Fitting a helical minibinder to ribosomal protein bS6

This site poses a problem of mixed chemistry. Its strands and loops place nonpolar and aromatic side chains beside charged ones, so a binder must cover the greasy patches without stranding polar groups away from water. The target is small ribosomal subunit protein bS6 from Katanobacteria, and the binder has 76 residues. All structures and outcomes here come from a structural model and remain unverified by experiment.

Target sequence: MCYNHSDMTKQYELLVIGDQEVEESQFIDDVSAVLLDHAAEINKKSVWGLRTLAYPIKKKNQGRYILFEFESKSPKQIEEIVKGLRIIEAILRFSVVSVKSK

Starting binder: PSVEEQLDRLEDRMERVSKDPEDQRLLRAIMALLGSPEAAKKSEAFRRRFLAIADRASPELGALMRELLALIMANQ

Predicted structure:
């Protein structure tokens, strides 16, 4: 049975704050794996850098900010991505938002 | 409860009340602002930018955002 997924593709942004003690490329790979495991297509990864936080998160005063731009074919895939991201202990905080479309 | 616990509870509440896409984008803007140099200094510029975002949010989310700002600015 063939299913046409192109009718449901939407654009998303994931902003993630990572623990500075986890190496940058390893952190990016770990987050990417969650996205890819749930059939997301990663379009761009932007490293914003290590930043001092206005207040500590999980007792960390700094966080590694990375923006992922990706596509996903359904809201159900987004729910699974969020569940997967919550398991990653190195993530201090994250936010997934849909990109405004015409 | 500790300041950290209060901050955690506020963040959870803000996420739970942010149902529409505009509120979710405004929460993301707050997250980005919290890592800015202005936020690290707790400057007046940080306060003004934070309030500008809170003013755009839905009433429920905006009220929570203002509670968060007050807690941040009170703690040095």

The binder's second helix lies against the target's strands, while its first and fifth helices meet the loop bearing target Tyr55. Every swap is made in the binder. Each mutant is built from and compared with the current lead, initially the starting design.

1. Glu15 to Tyr is predicted to impair binding. The glutamate in helix 1 forms a salt bridge with target Arg86, whereas the tyrosine rests against target Arg93. The new contact apparently does not repay the lost charge pair, and the starting design stays.

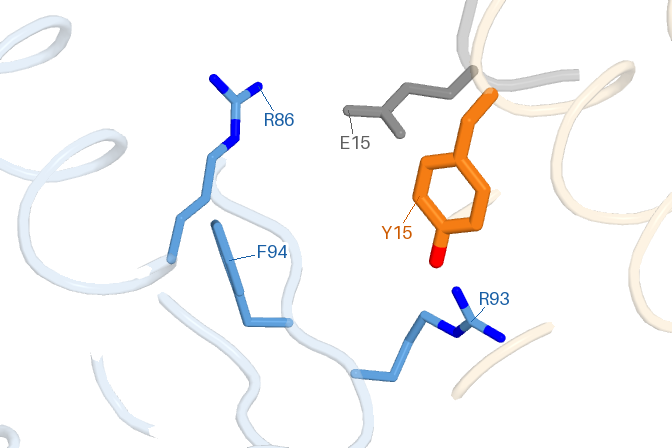
Glu15 to Tyr near target Arg86, Arg93 and Phe94, with the old side chain gray, the new one orange and target residues blue. Here and below, any dashes link polar atoms that lie close in one sampled model; the text follows the consensus of the predictions, so the two can differ.

2. Arg25 to Ser together with Ala40 to Leu is predicted to destabilize the complex severely. In the lead, Arg25 of helix 2 lies on target Val97 near Lys100, and Ala40 of helix 3 touches target Thr52. The mutant cannot be placed reliably, so lost packing and added bulk both remain possible causes.

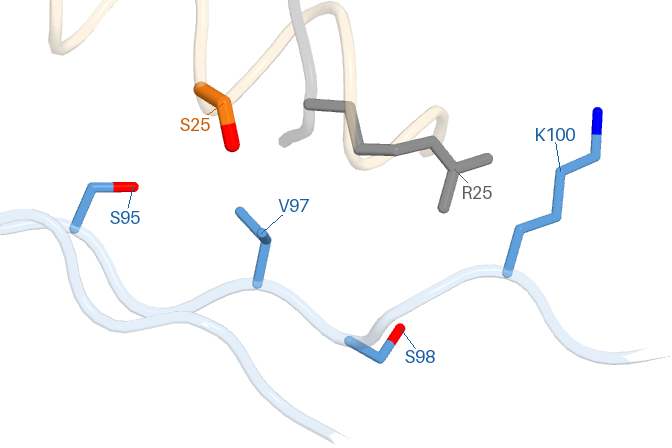
Arg25 to Ser, with the mutant laid onto the earlier pose, beside target Ser95, Val97, Ser98 and Lys100.

3. With Arg28 to Met, the modelled interface improves. This helix 2 position gives up a salt bridge to target Glu13, keeps its packing against Glu13, Leu15, Ser95 and Val97, and adds Val96. An uncharged side chain probably suits this partly nonpolar strand surface because it costs less to remove from water. The mutant becomes the current lead.

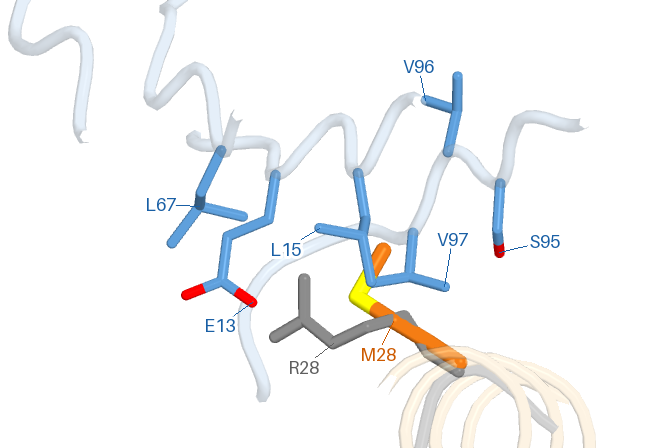
Arg28 to Met among target Glu13, Leu15, Leu67, Ser95, Val96 and Val97.

4. Leu68 to Phe leaves predicted binding about the same. Either side chain reaches from helix 5 to target Tyr55. Binder Glu4 gains contacts with target Pro56 and Lys59, but binder Glu11 and Leu34 lose packing on the same loop. These shifts may cancel, and Leu68 stays.

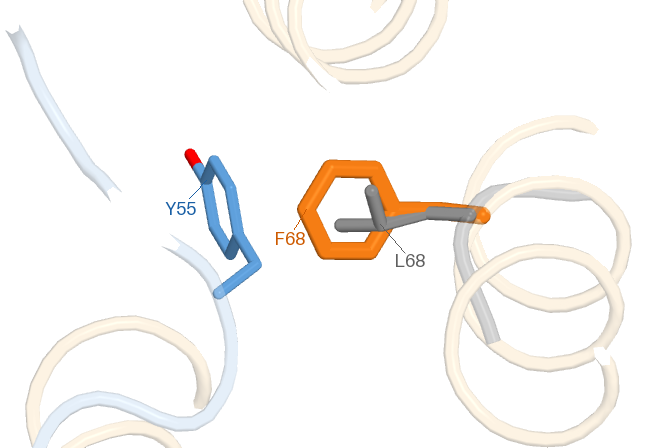
Leu68 to Phe beside target Tyr55.

5. Gly35 to Gln brings a large predicted loss. The glycine in helix 2 hydrogen-bonds through its backbone to target Tyr65, and the mutant has no dependable bound arrangement. Such a close approach probably leaves little room for a side chain.

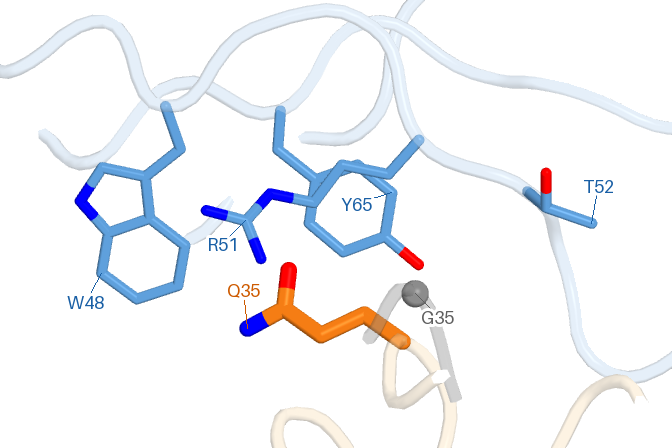
Gly35 to Gln near target Trp48, Arg51, Thr52 and Tyr65.

6. Pairing Leu7 to Tyr with Ala39 to Gly is expected to enhance affinity. Position 7 in helix 1 still leans on target Tyr55, and position 39 in helix 3 still only grazes target Ala54. Binder Phe46 replaces Leu34 in packing against Ala54, and binder Glu4 settles against target Lys59. A small repositioning may explain the gain, but neither swap can be credited alone. Both enter the current lead.

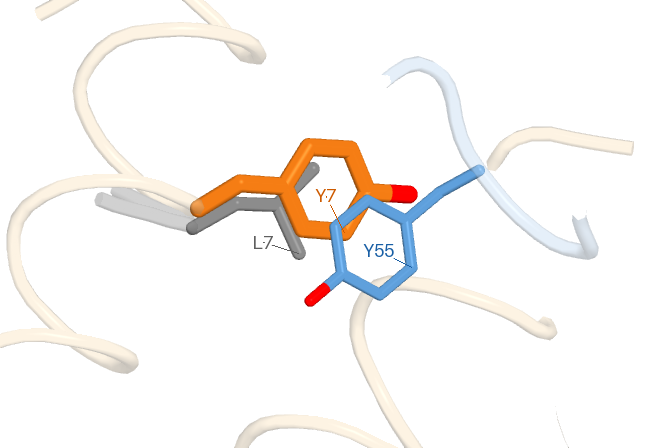
Leu7 to Tyr beside target Tyr55.

7. Glu11 to Tyr is predicted to stabilize the complex. This helix 1 position surrenders its contacts with target Tyr55, including a hydrogen bond, and its salt bridge with target Arg93, yet still packs against that arginine. An aromatic face can pair well with the flat, positive guanidinium group, which may outweigh those losses. Tyr11 is carried forward.

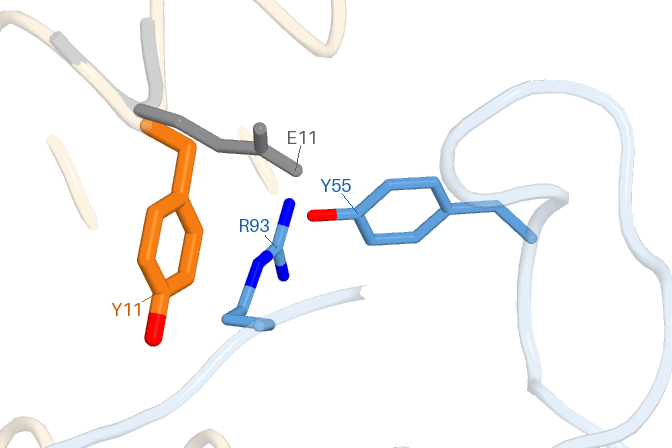
Glu11 to Tyr with target Tyr55 and Arg93.

8. After Leu34 to Asp, the modelled interface deteriorates sharply. The leucine in helix 2 covers target Tyr55 and makes a backbone-to-backbone hydrogen bond with target Ala54. Aspartate does neither and merely brushes Thr52, while binder Arg25 loses contacts with target Ser98 and Lys100. A short, charged group seems unable to hold the helix against this nonpolar patch.

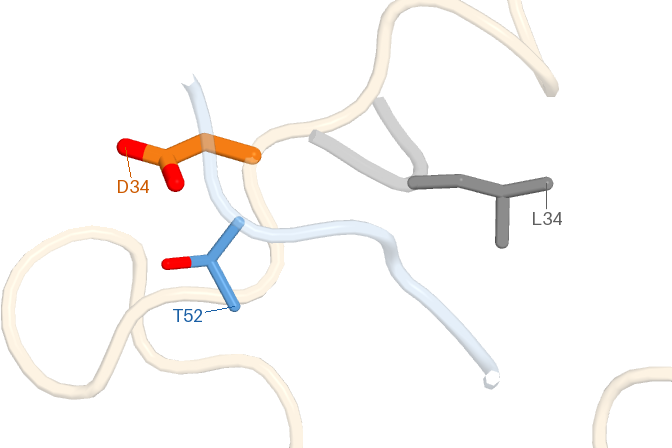
Leu34 to Asp near target Thr52, with the old binder laid onto the new pose.

9. Tyr11 to Leu is expected to reduce affinity. Leucine still touches target Arg93, which gains a salt bridge with binder Glu15, but binder Met31 loses its packing on target Leu15 and Val16. The result suggests that position 11 benefits from a ring rather than from nonpolar character alone, so Tyr11 stays.

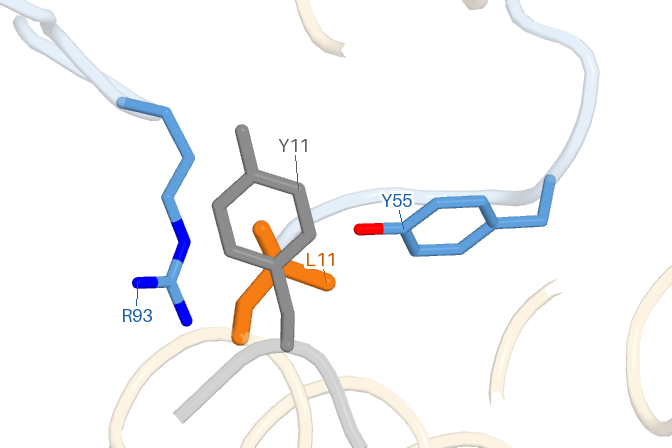
Tyr11 to Leu with target Tyr55 and Arg93.

10. Tyr11 to Trp plus Gln24 to Lys makes little difference to predicted affinity. Tryptophan keeps an aromatic face on target Arg93, and position 24 in helix 2 only skims target Ser95 and Val97 with either side chain. This fits a preference for a ring at position 11, and the lead is unchanged.

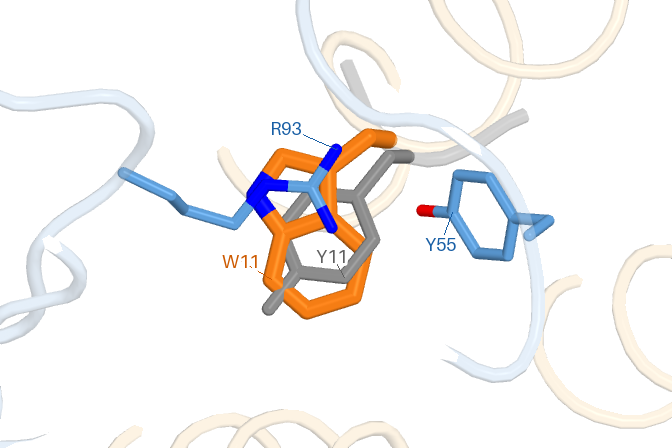
Tyr11 to Trp with target Tyr55 and Arg93.

11. Combining Tyr7 to Glu with Tyr11 to Trp is also neutral in the model. Tryptophan again meets target Arg93, and glutamate still lies against target Tyr55, perhaps through its methylene groups. Position 7 therefore seems not to need a ring. Neither swap is kept.

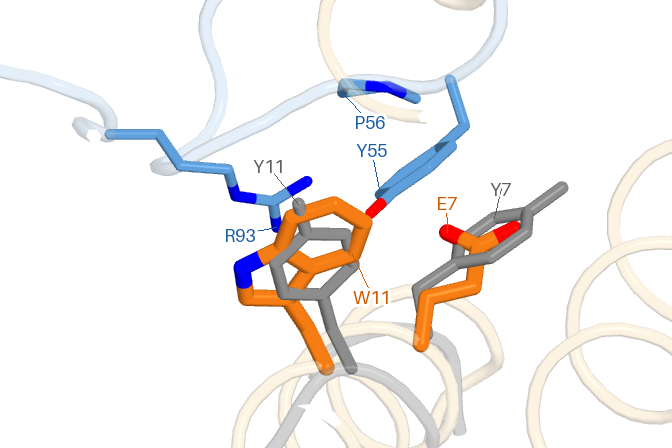
Tyr7 to Glu and Tyr11 to Trp near target Tyr55, Pro56 and Arg93.

12. With Arg25 to Lys and Met28 to Gln, predicted binding holds steady. Lysine keeps target Val97 but loses the arginine's hydrogen bonds to Ser98 and its contact with Lys100. Glutamine retains part of the methionine's packing and hydrogen-bonds to target Ser95 and the Glu13 backbone. The new bonds may offset the losses, and the lead stands.

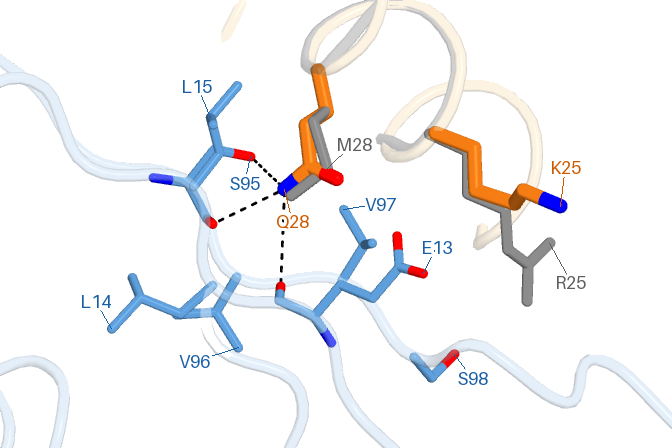
Met28 to Gln and Arg25 to Lys beside target Glu13 to Leu15 and Ser95 to Ser98.

13. Glu4 to Asp yields neither a predicted gain nor a loss. The shorter acid, near the start of helix 1, preserves the salt bridge with target Lys59, whose flexible side chain can presumably adjust. Glu4 remains.

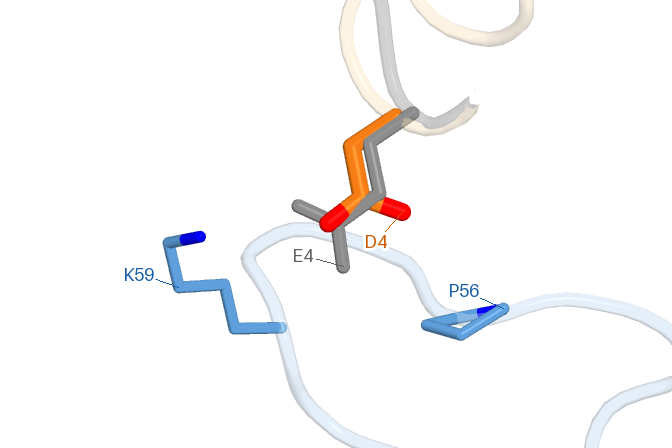
Glu4 to Asp near target Pro56 and Lys59.

14. Glu4 to Trp leaves the modelled complex about as stable as before. The salt bridge with target Lys59 disappears, and the indole ring rests on target Pro56. Either the two contacts are worth about the same or neither matters much, and the swap is not adopted.

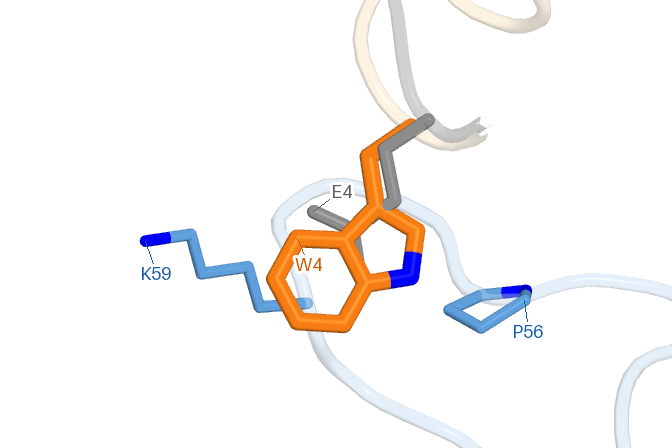
Glu4 to Trp near target Pro56 and Lys59.

15. Leu68 to Arg is predicted to impair binding severely. Arginine keeps the packing on target Tyr55 and even adds a hydrogen bond to it, but brings a positive charge close to target Arg93. Repulsion and the cost of burying charge are plausible causes, since uncharged phenylalanine is tolerated here.

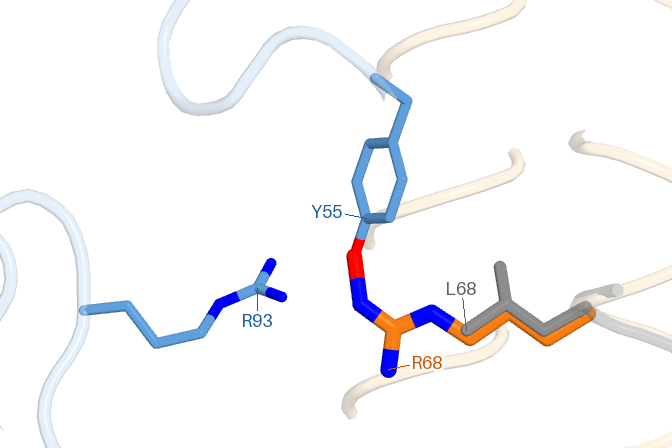
Leu68 to Arg with target Tyr55 and Arg93.

16. Glu4 to Ala with Met28 to Ser has no appreciable effect on expected affinity. Alanine makes no lasting target contact, and serine trades the methionine's broad packing for a hydrogen bond to target Ser95. Although the swaps are not separated, this hints that the gain in mutant 3 owes more to removing arginine than to methionine's packing. The lead keeps Glu4 and Met28.

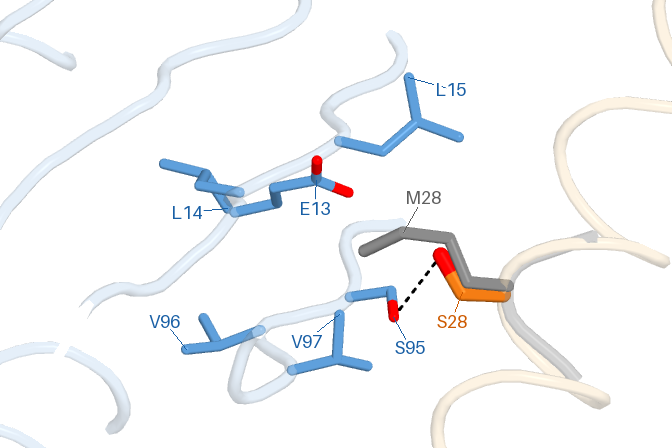
Met28 to Ser beside target Glu13, Leu14, Leu15, Ser95, Val96 and Val97.

17. Tyr7 to Phe leaves the modelled interface on a par with the lead. The ring still sits against target Tyr55, so the tyrosine hydroxyl appears dispensable. Tyr7 is retained.

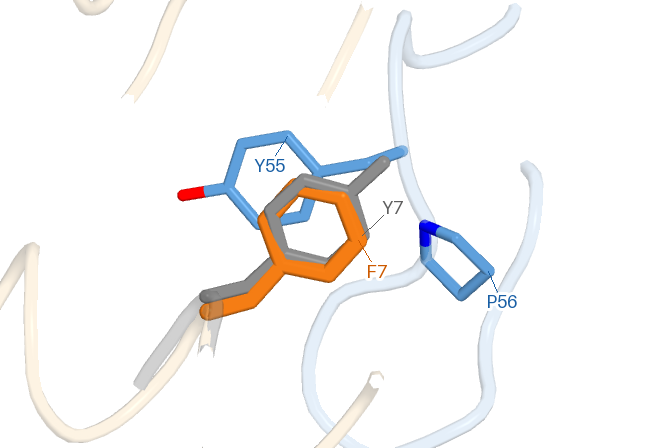
Tyr7 to Phe near target Tyr55 and Pro56.

18. For Tyr7 to Met, predicted affinity is again essentially unchanged. Methionine maintains the contact with target Tyr55, and binder Glu4 gains contacts with target Lys59. Quite different side chains can apparently serve at position 7, and the lead stays as it is.

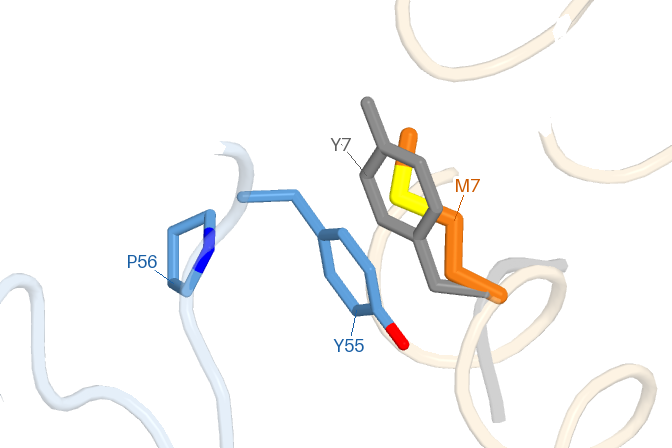
Tyr7 to Met near target Tyr55 and Pro56.

19. Glu22 to Asn together with Gly35 to Tyr is expected to reduce affinity greatly. Position 22 loses only a faint contact with target Lys100. Tyrosine presses against target Ile17, Leu53, Ile57 and Tyr65, but the glycine's backbone hydrogen bonds to Arg51 and Tyr65 vanish, and binder Arg25 and Met31 lose some contacts. Given mutant 5, bulk at position 35 is the likelier cause, though this pair cannot prove it.

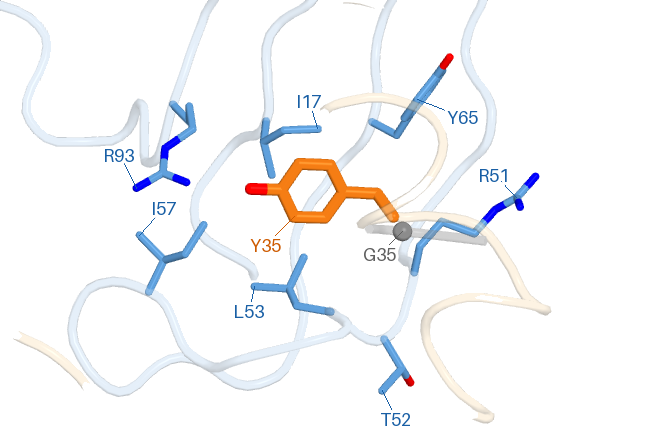
Gly35 to Tyr among target Ile17, Arg51, Thr52, Leu53, Ile57, Tyr65 and Arg93.

The best design overall is mutant 7, which carries Leu7 to Tyr, Glu11 to Tyr, Arg28 to Met and Ala39 to Gly. Its interface is modelled with confidence and represents a large predicted gain over the start.

Final binder: PSVEEQYDRLYDRMERVSKDPEDQRLLMAIMALLGSPEGAKKSEAFRRRFLAIADRASPELGALMRELLALIMANQ

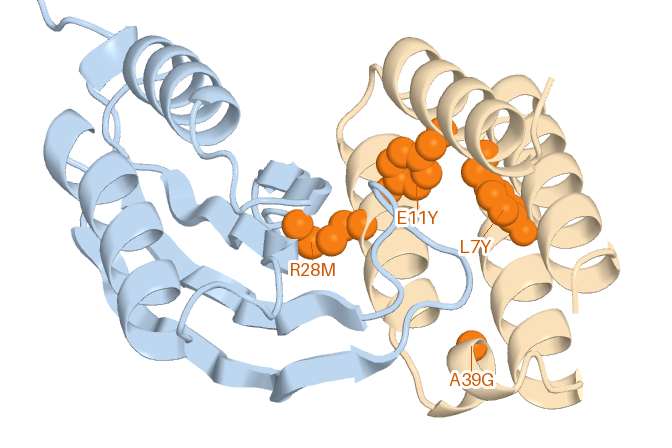
The final complex, with the target pale blue, the binder pale orange and side chains that differ from the start as orange spheres.

The predictions favor a binder whose second helix lies close against the target. Gly35 permits backbone hydrogen bonds to target Arg51 and Tyr65, and nonpolar Leu34 covers target Tyr55. Binder Met31 packs across the strands, and Ala32 and Ile72 meet target Trp48 and Tyr55 respectively, though these three are never varied. The model prefers an aromatic ring at binder position 11 against target Arg93, an uncharged residue at 28, leucine or phenylalanine at 68, and glutamate over tyrosine at 15. Positions 4 and 7 accept varied chemistry.

The changes predicted to be most harmful are bulk at 35, an acid at 34, a positive charge at 68, and the combination of Ser25 with Leu40.